# Shaping a nanobody to fit GM21877

The surface this nanobody covers on GM21877, a protein from Drosophila sechellia, is mostly helical, with aliphatic and aromatic side chains set among polar ones. Structures and effects on binding all come from computation, not experiment.

Target sequence, possibly a single domain: MFDTRITSVFDDTLYPKDLQKRAIVDQRLHYDSSALATTGRGLTAPLREGKTEIPKARFDALDEVYKTLDLFLESNDFLAGKYLTIADFHVIAVLSSTILLRDVDATMYPKLAGWIQRIRRLPYYEEANGSRMSQVANFIKSKKYTIV

Starting nanobody: QVQLVESGGGSVQAGGSLRLSCAASGSVSNIILMGWFRQAPGKEREGVAALFKSAFFTYYANSVKGRFTVSLDNAKNTVYLQMNSLKPEDTALYYCAALALQRGPGGKVRVNRYWGQGTQVTVSA

A model of the two together, with the target as the first chain:
């Protein structure tokens, strides 16, 4: 039923007017920018700077973010609740990059892994996202590093 | 604050094409989503197409799939709607819209919604 939600892209479904639902969406967007994106930059910035060693603790920090995202999905199909919101799109954009450095282990984070598949099966995802992901993958593939 | 200015509307015969533009200015780095809505006389406003800037997802209403294409020029902060094979039922006032993140007091993040003034599209039989 994702097609009917296109008409609400800027409307109440993707960014709800209900204050409790909106607060959850806002918190998920905040979590993305304050934890997921920051942790991801903690892995990619050293590579951009030409460093060949990345502390294990930075990968551990990303694992904790994956655990938290998995918990958000324990009783919900989407990050802020029952239905797709702008939080899902914002998070998958960052997560698609971090996965290239540290995959989401489906045995450890089964709800997060399931959610990734649901988002990737959206009819619009591959057309918009595929070229960008090839560039990110090529960047990461060109880098050699050890975890210390 | 984000300002949105639409252009490119006009009158065409059925089967024709138009390209709408929406230029964003102001605090554009915080925009996460841009898209197009339309409202025909006596009807509710409906979403037409949208594009997530950071994830490059696109959405299309079923009535325009295969005929309309949304795209983005990041350098100009401009979203386009290419409308092909136009039908009289596409006649409407077309609005550009954007969602942008905003940091409030204490570093809390929220989303602001912005609308353009609209541009008229008229498709004659």
């Amino acid at each position: 039923m994702f097609d009917t939600r296109i008409t609400s892209v800027f409307d109440d479904t993707l960014y709800p007017k209900d204050l409790q639902k909106r607060a959850i969406v806002d918190q998920r967007l905040h979590y993305d920018s304050s934890a997921l994106a920051t942790t991801g930059r903690g892995l990619t910035a050293p590579l951009r700077e030409g460093k060949t060693e990345i502390p294990k603790a930075r990968f551990d920090a990303l694992d904790e973010v994956y655990k938290t995202l998995d918990l958000f999905l324990e009783s919900n199909d989407f990050l802020a609740g029952k239905y797709l919101t702008i939080a899902d799109f914002h998070v998958i954009a960052v997560l698609s990059s971090t996965i290239l450095l540290r995959d989401v282990d489906a045995t450890m984070y089964p709800k997060l892994a399931g959610w990734i598949q649901r988002i990737r099966r959206l009819p619009y995802y591959e057309e918009a996202n595929g070229s960008r992901m090839s560039q990110v993958a090529n960047f990461i593939k060109s880098k050699k590093y050890t975890i210390v | 604050q984000v300002q949105l200015v639409e252009s490119g509307g006009g009158s065409v015969q059925a089967g024709g094409s138009l390209r709408l533009s929406c230029a964003a200015s102001g605090s554009v780095s915080n925009i996460i989503l841009m898209g197009w809505f339309r409202q025909a006389p006596g009807k509710e406003r409906e979403g037409v197409a949208a594009l997530f800037k950071s994830a490059f997802f696109t959405y299309y209403a079923n009535s325009v799939k295969g005929r309309f294409t949304v795209s983005l020029d990041n350098a100009k902060n401009t979203v386009y709607l290419q409308m092909n094979s136009l039908k009289p039922e596409d006649t409407a006032l077309y609005y550009c819209a954007a969602l942008a993140l905003q940091r409030g007091p204490g570093g809390k993040v929220r989303v602001n919604r912005y609308w353009g003034q609209g541009t008229q599209v008229t498709v004659s039989a």

Numbering runs sequentially along each chain, not by an antibody scheme. Swaps are always in the binder, and each design is built on and compared with the best design so far.

## Design 1: p.Met34Tyr + p.Tyr59Trp

What do larger aromatics in CDR1 and CDR2 do?

Prediction: The modelled interface is about as good as before. Position 34 only grazes target Phe10 either way. Trp59 keeps the tyrosine's packing on target Ile6 and Tyr124 but trades Phe89 for Thr7, while binder Phe52 loses target Ile86. The starting design stays.

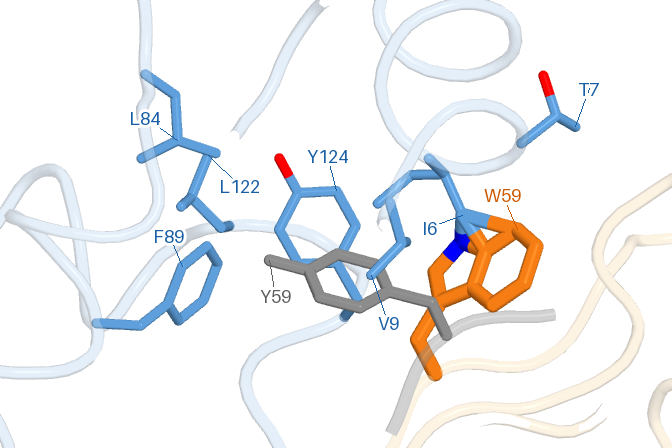
The p.Tyr59Trp swap near target Ile6, Thr7, Phe89 and Tyr124, with the old side chain gray, the new one orange and target residues blue. In every panel, a dashed line is a polar contact in that particular model; the text counts only contacts that most of the models share.

## Design 2: p.Phe57Met + p.Arg110Lys

Can methionine replace a CDR2 ring while CDR3 exchanges one positive residue for another?

Prediction: This design is expected to be a weaker binder. Binder Phe57 packs against target Phe89, Ile92 and Tyr125, whereas Arg110 only brushes Tyr15 and Asp26. The variant cannot be placed confidently, but a flexible chain may fill that hydrophobic patch less well than a ring.

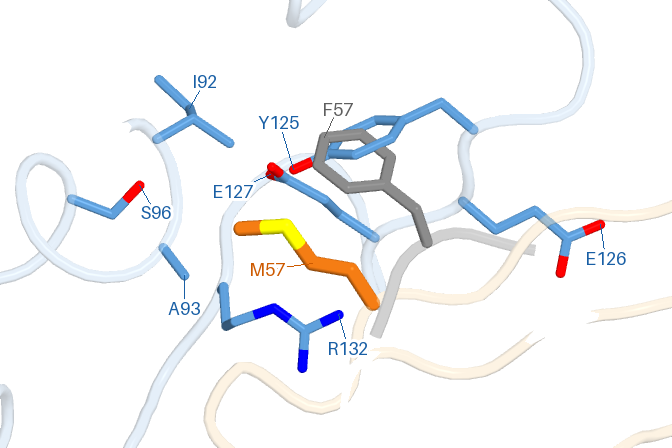
The p.Phe57Met swap near target Ile92, Ala93 and Tyr125.

## Design 3: p.Phe56Met + p.Phe57Glu

What if neighbouring CDR2 rings become methionine and glutamate?

Prediction: The pair is a predicted loss, with no reliable pose. Binder Phe56 only skims target Asn129 and Arg132, so suspicion falls on Glu57, which would bring a charge into the hydrophobic patch.

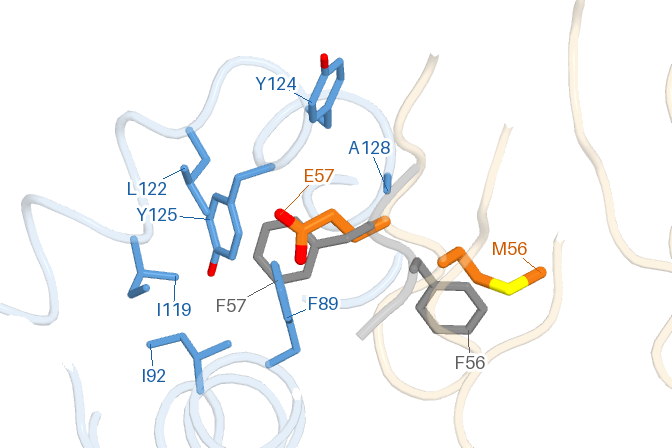
The p.Phe57Glu + p.Phe56Met variant laid onto the earlier pose, near target Phe89, Ile92 and Tyr125.

## Design 4: p.Phe52Leu + p.Val109Pro

How do leucine in CDR2 and proline in CDR3 fare?

Prediction: The design is predicted to bind worse, and its placement is uncertain. Before the swaps, binder Phe52 rests on target Ile86 and Phe89, and Val109 on His30. Leucine offers less flat surface and proline restricts the backbone; either could be responsible.

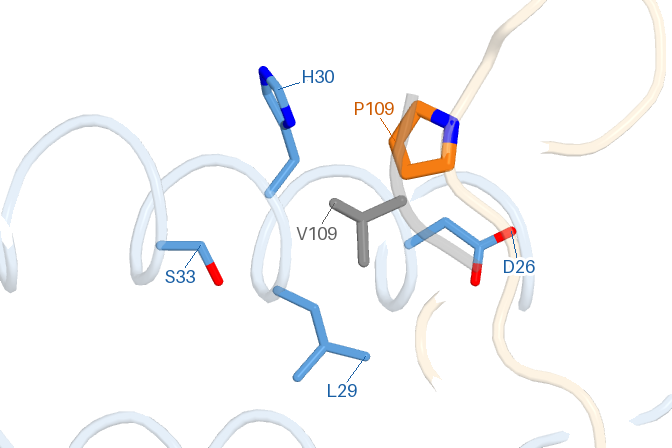
The p.Val109Pro swap near target Asp26, Leu29 and His30.

## Design 5: p.Ile32Gln + p.Leu33Ile + p.Phe57Trp + p.Tyr59Trp

What follows from reshaping CDR1 and putting tryptophans in CDR2?

Prediction: The modelled interface deteriorates, leaving no trustworthy pose. The swaps alter binder Ile32, which lies on target His90, and Leu33, which lies on Phe10, along with both CDR2 rings. Trp59 is tolerated in design 1, which points toward the other swaps. Position 57 may need phenylalanine's particular shape.

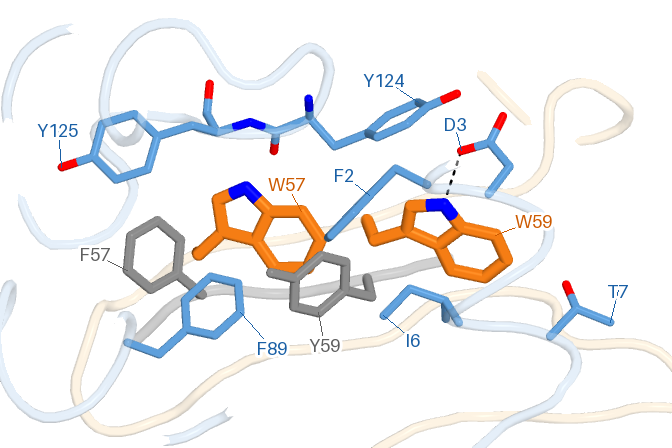
The p.Phe57Trp + p.Tyr59Trp swaps near target Ile6, Phe89, Tyr124 and Tyr125.

## Design 6: p.Leu99Ile + p.Gly107Phe + p.Arg110Gly

How does CDR3 respond when a glycine is removed and another introduced?

Prediction: A weaker binder is expected. The original residues make only glancing contact: Leu99 with target Phe10 and Ile86, Gly107 with His30, and Arg110 with Tyr15 and Asp26. With no dependable new pose, contacts cannot explain the result, though moving a glycine could reshape the loop.

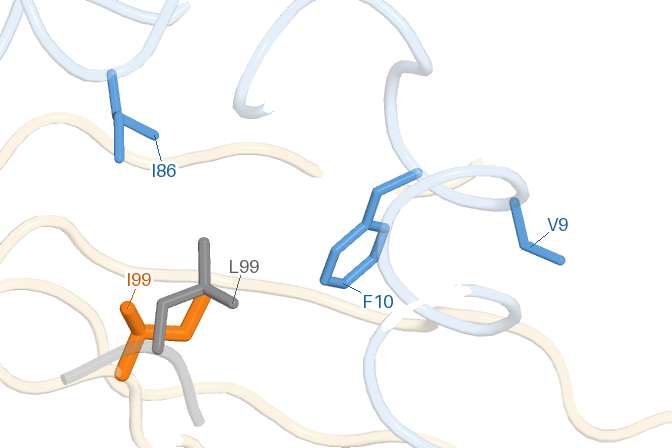
The p.Leu99Ile swap near target Val9, Phe10 and Ile86.

## Design 7: p.Ser54Phe + p.Ala98Ser

What happens with a ring added to CDR2 and a hydroxyl to CDR3?

Prediction: Binding is predicted to worsen, and the model settles on no clear pose. Binder Ala98 has no steady target contact, while Ser54 lightly touches target His90, Ala93 and Arg132. A ring may not fit so near the helix.

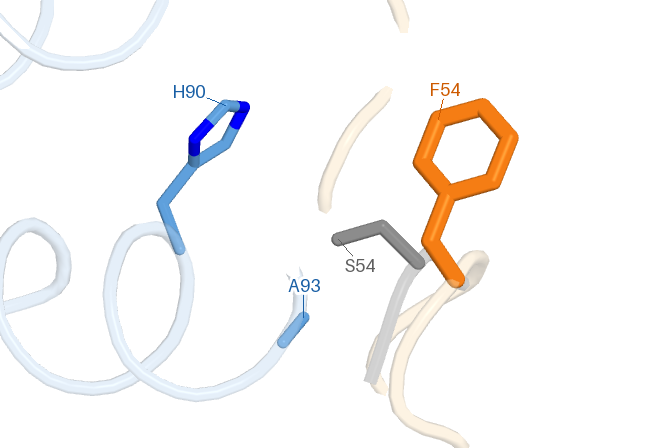
The p.Ser54Phe swap near target His90 and Ala93.

## Design 8: p.Ile32Val + p.Ser54Leu

How about a smaller side chain in CDR1 and leucine in CDR2?

Prediction: This is a predicted loss, again without a reliable pose. Valine shortens the side chain that meets target His90. Both larger replacements for binder Ser54 accompany losses, suggesting limited room, although neither is tested alone.

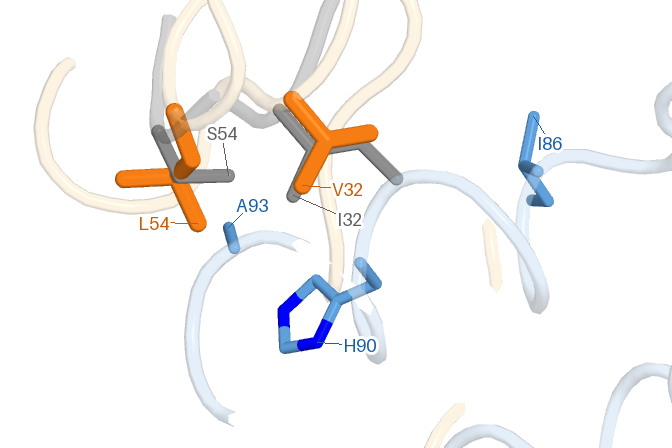
The p.Ser54Leu + p.Ile32Val swaps near target Ile86, His90 and Ala93.

## Design 9: p.Ala55Gly + p.Arg103Tyr

What comes of glycine in CDR2 and tyrosine in CDR3?

Prediction: The modelled interface improves. Binder Ala55 packs on target Ala93; Gly55 instead grazes Ala128, Asn129 and Arg132, while neighbouring Phe56 now packs on Ala93 and Ser96. Glycine may let the loop settle differently.

Where Arg103 has no steady partner, Tyr103 hydrogen-bonds to target Ser33. Binder Phe37 also gains target Thr7, and binder Arg113 no longer sits near the like charge of target Arg22. Both swaps carry forward, their contributions unresolved.

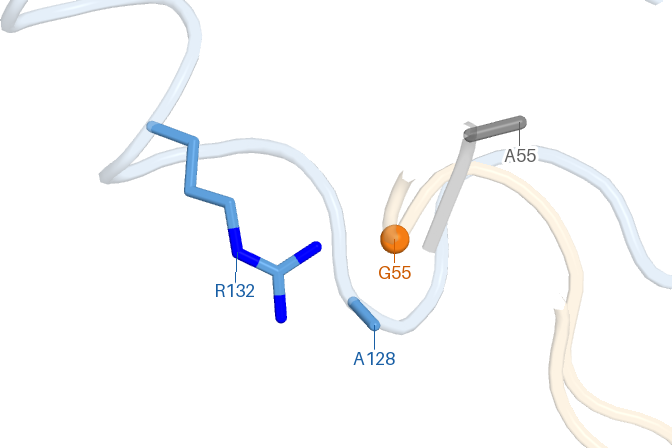
The p.Ala55Gly swap near target Ala128 and Arg132, with the old binder laid onto the new pose.

## Design 10: p.Ile32Thr + p.Phe56Val

What do small, branched side chains do in CDR1 and CDR2?

Prediction: Expected binding is essentially unchanged. Thr32 loses the isoleucine's contact with target Ile86 but adds a hydrogen bond to His90. Val56 keeps target Ala93 while giving up Ser96, Tyr125, Met133 and a backbone hydrogen bond with Glu126. New CDR3 packing on target Asp26, Leu29 and His30 may offset these and other lost hydrogen bonds. Design 9 stays.

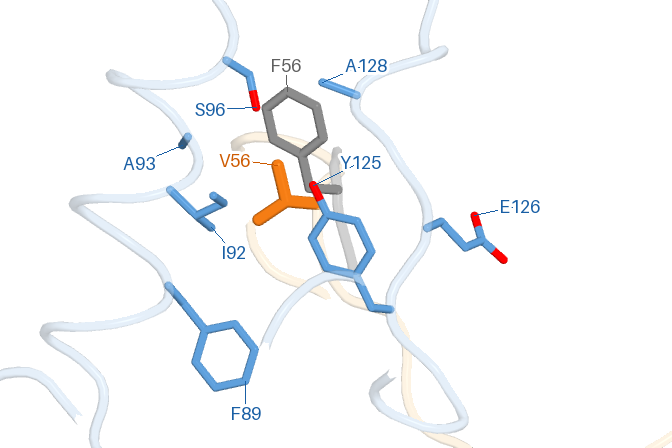
The p.Phe56Val swap near target Ala93, Ser96, Tyr125 and Glu126.

## Design 11: p.Thr58Ile + p.Tyr59Lys + p.Arg113Asp

What if CDR2 gains isoleucine and lysine while a CDR3 charge is reversed?

Prediction: The design is predicted to bind better. Its pose shifts, and Asp113 replaces the arginine's salt bridge to target Asp11 with one to Arg5, also hydrogen-bonding to the Ile6 backbone.

Ile58 preserves the threonine's backbone hydrogen bond with target Tyr124 and adds packing on Glu126 and Ala128. Lys59 leaves target Ile6, keeps Tyr124 and lies along Val9 and Phe10, hydrogen-bonding to the latter's backbone. Lysine's long, amine-tipped chain suits this mixed role. All these swaps carry forward, with none isolated as the cause.

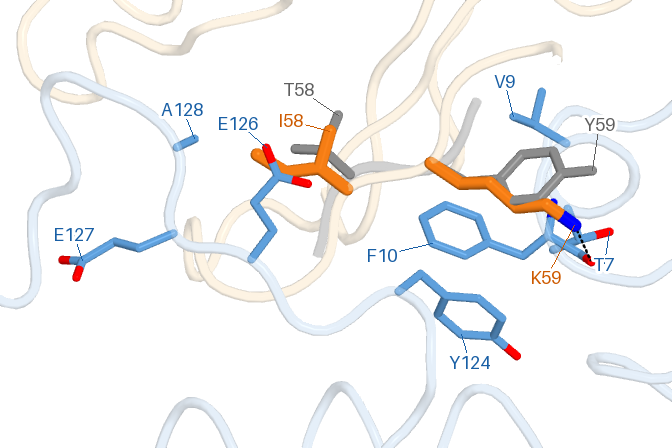
The p.Tyr59Lys + p.Thr58Ile swaps near target Val9, Phe10, Tyr124 and Glu126.

## Design 12: p.Ile32Phe + p.Leu101Ile

How does a CDR1 ring combine with a change of branching in CDR3?

Prediction: The result is a predicted gain. In the shifted pose, binder Ile32 packs only on target His90; Phe32 also reaches Ile86 and Phe89, plausibly because its broad ring spans the patch. Position 101 stays on target Leu29, and binder Tyr103 gains packing on Leu29, His30 and Ser33. Either swap may contribute, and both are kept.

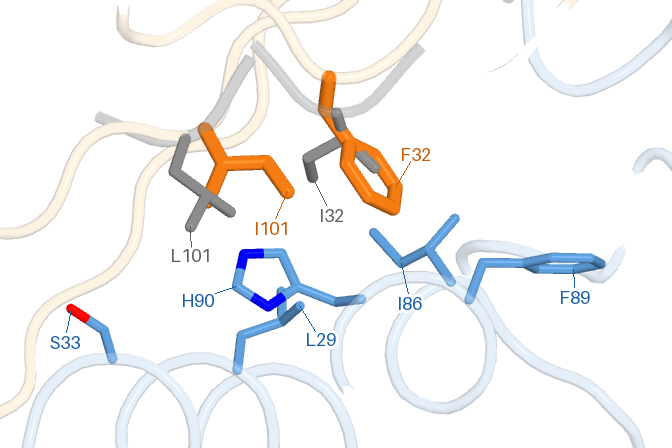
The p.Ile32Phe + p.Leu101Ile swaps near target Leu29, Ile86, Phe89 and His90.

## Design 13: p.Lys53Arg + p.Pro105Ser

What do arginine in CDR2 and serine in CDR3 change?

Prediction: The modelled interface holds about level. Binder Lys53 just reaches target Arg132, Arg53 has no steady contact, and position 105 has none before or after. Design 12 stays.

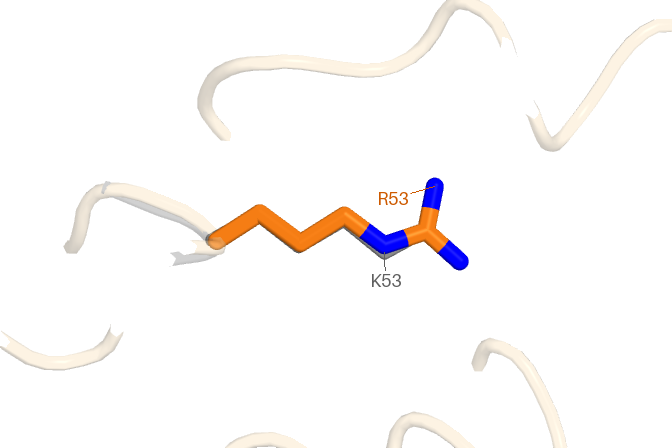
The p.Lys53Arg swap, with no target residue close enough to be drawn.

## Design 14: p.Asn30Ser + p.Lys53Arg + p.Phe56Leu + p.Pro105Ser

What if that pair returns with serine in CDR1 and leucine in CDR2?

Prediction: This design is expected to be a stronger binder. Leu56 exchanges the phenylalanine's contacts with target Ala93 and Ser96 for Ile92, retaining Tyr125, Met133 and the backbone hydrogen bond with Glu126.

Positions 30 and 105 have no steady target contact, and Arg53 only brushes target Arg132. Since the repeated pair is neutral in design 13, Leu56 is the likeliest contributor, though Ser30 could act indirectly. The whole set carries forward.

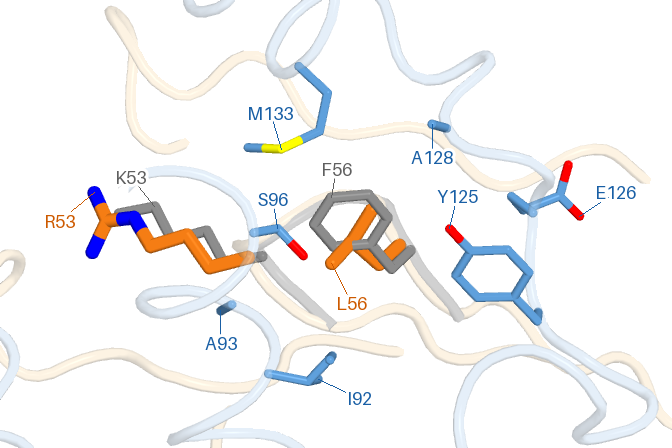
The p.Phe56Leu + p.Lys53Arg swaps near target Ile92, Tyr125, Glu126 and Met133.

## Design 15: p.Gly35Asp + p.Gly107Phe

What happens when glycines in CDR1 and CDR3 acquire side chains?

Prediction: The design is predicted to bind worse. Phe107 packs on target His30, which the glycine only skims, but Asp35 loses the glycine's light touch on Ile6. The pose shifts: binder Phe52 gains target Val9, while binder Leu33 loses Phe10 and Phe37 loses Ile6 and Val9. A charge near this hydrophobic stretch may be costly, though Phe107 also accompanies the loss in design 6.

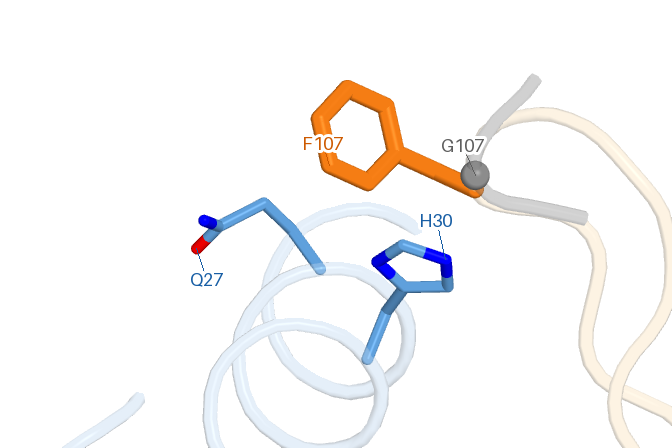
The p.Gly107Phe swap near target Gln27 and His30.

## What this target wants from a binder

Design 14 is the best overall, combining the swaps of designs 9, 11, 12 and 14. It has a confidently modelled interface and is predicted to bind far better than the start.

Final nanobody: QVQLVESGGGSVQAGGSLRLSCAASGSVSSIFLMGWFRQAPGKEREGVAALFRSGLFIKYANSVKGRFTVSLDNAKNTVYLQMNSLKPEDTALYYCAALAIQYGSGGKVRVNDYWGQGTQVTVSA

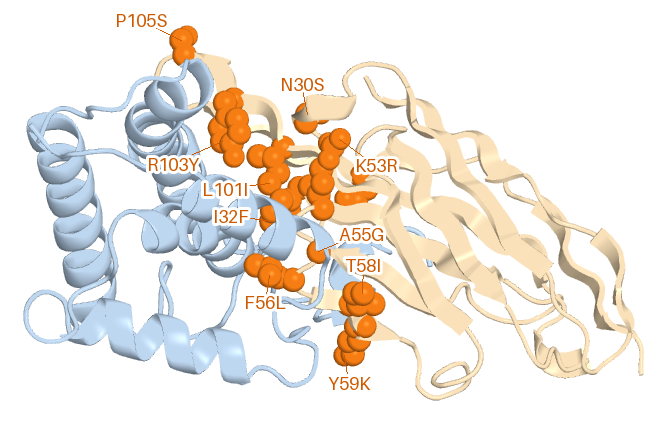
The whole final complex, with the target pale blue, the binder pale orange and side chains that differ from the start as orange spheres.

The predictions favor a hydrophobic centre, with binder Phe32, Phe52 and Phe57 around target Phe89, and Leu56 against target Ile92, Tyr125 and Met133. Binder positions 56 and 58 add backbone hydrogen bonds with target Glu126 and Tyr124.

Along the target's N-terminal stretch, they favor nonpolar binder Leu33 and Phe37 over Ile6, a long Lys59 reaching the backbone of Val9 and Phe10, and acidic Asp113 opposite Arg5. In CDR3, Ile101 and Tyr103 cover target Leu29, with the tyrosine also hydrogen-bonding to His90. A flexible Gly55 belongs to the favored set too.

The predictions discourage replacing binder Phe57, enlarging Ser54 and putting a ring at Gly107, and give weaker warnings against leucine at 52, proline at 109 and aspartate at 35. Because swaps always come in groups, each of these preferences is an inference.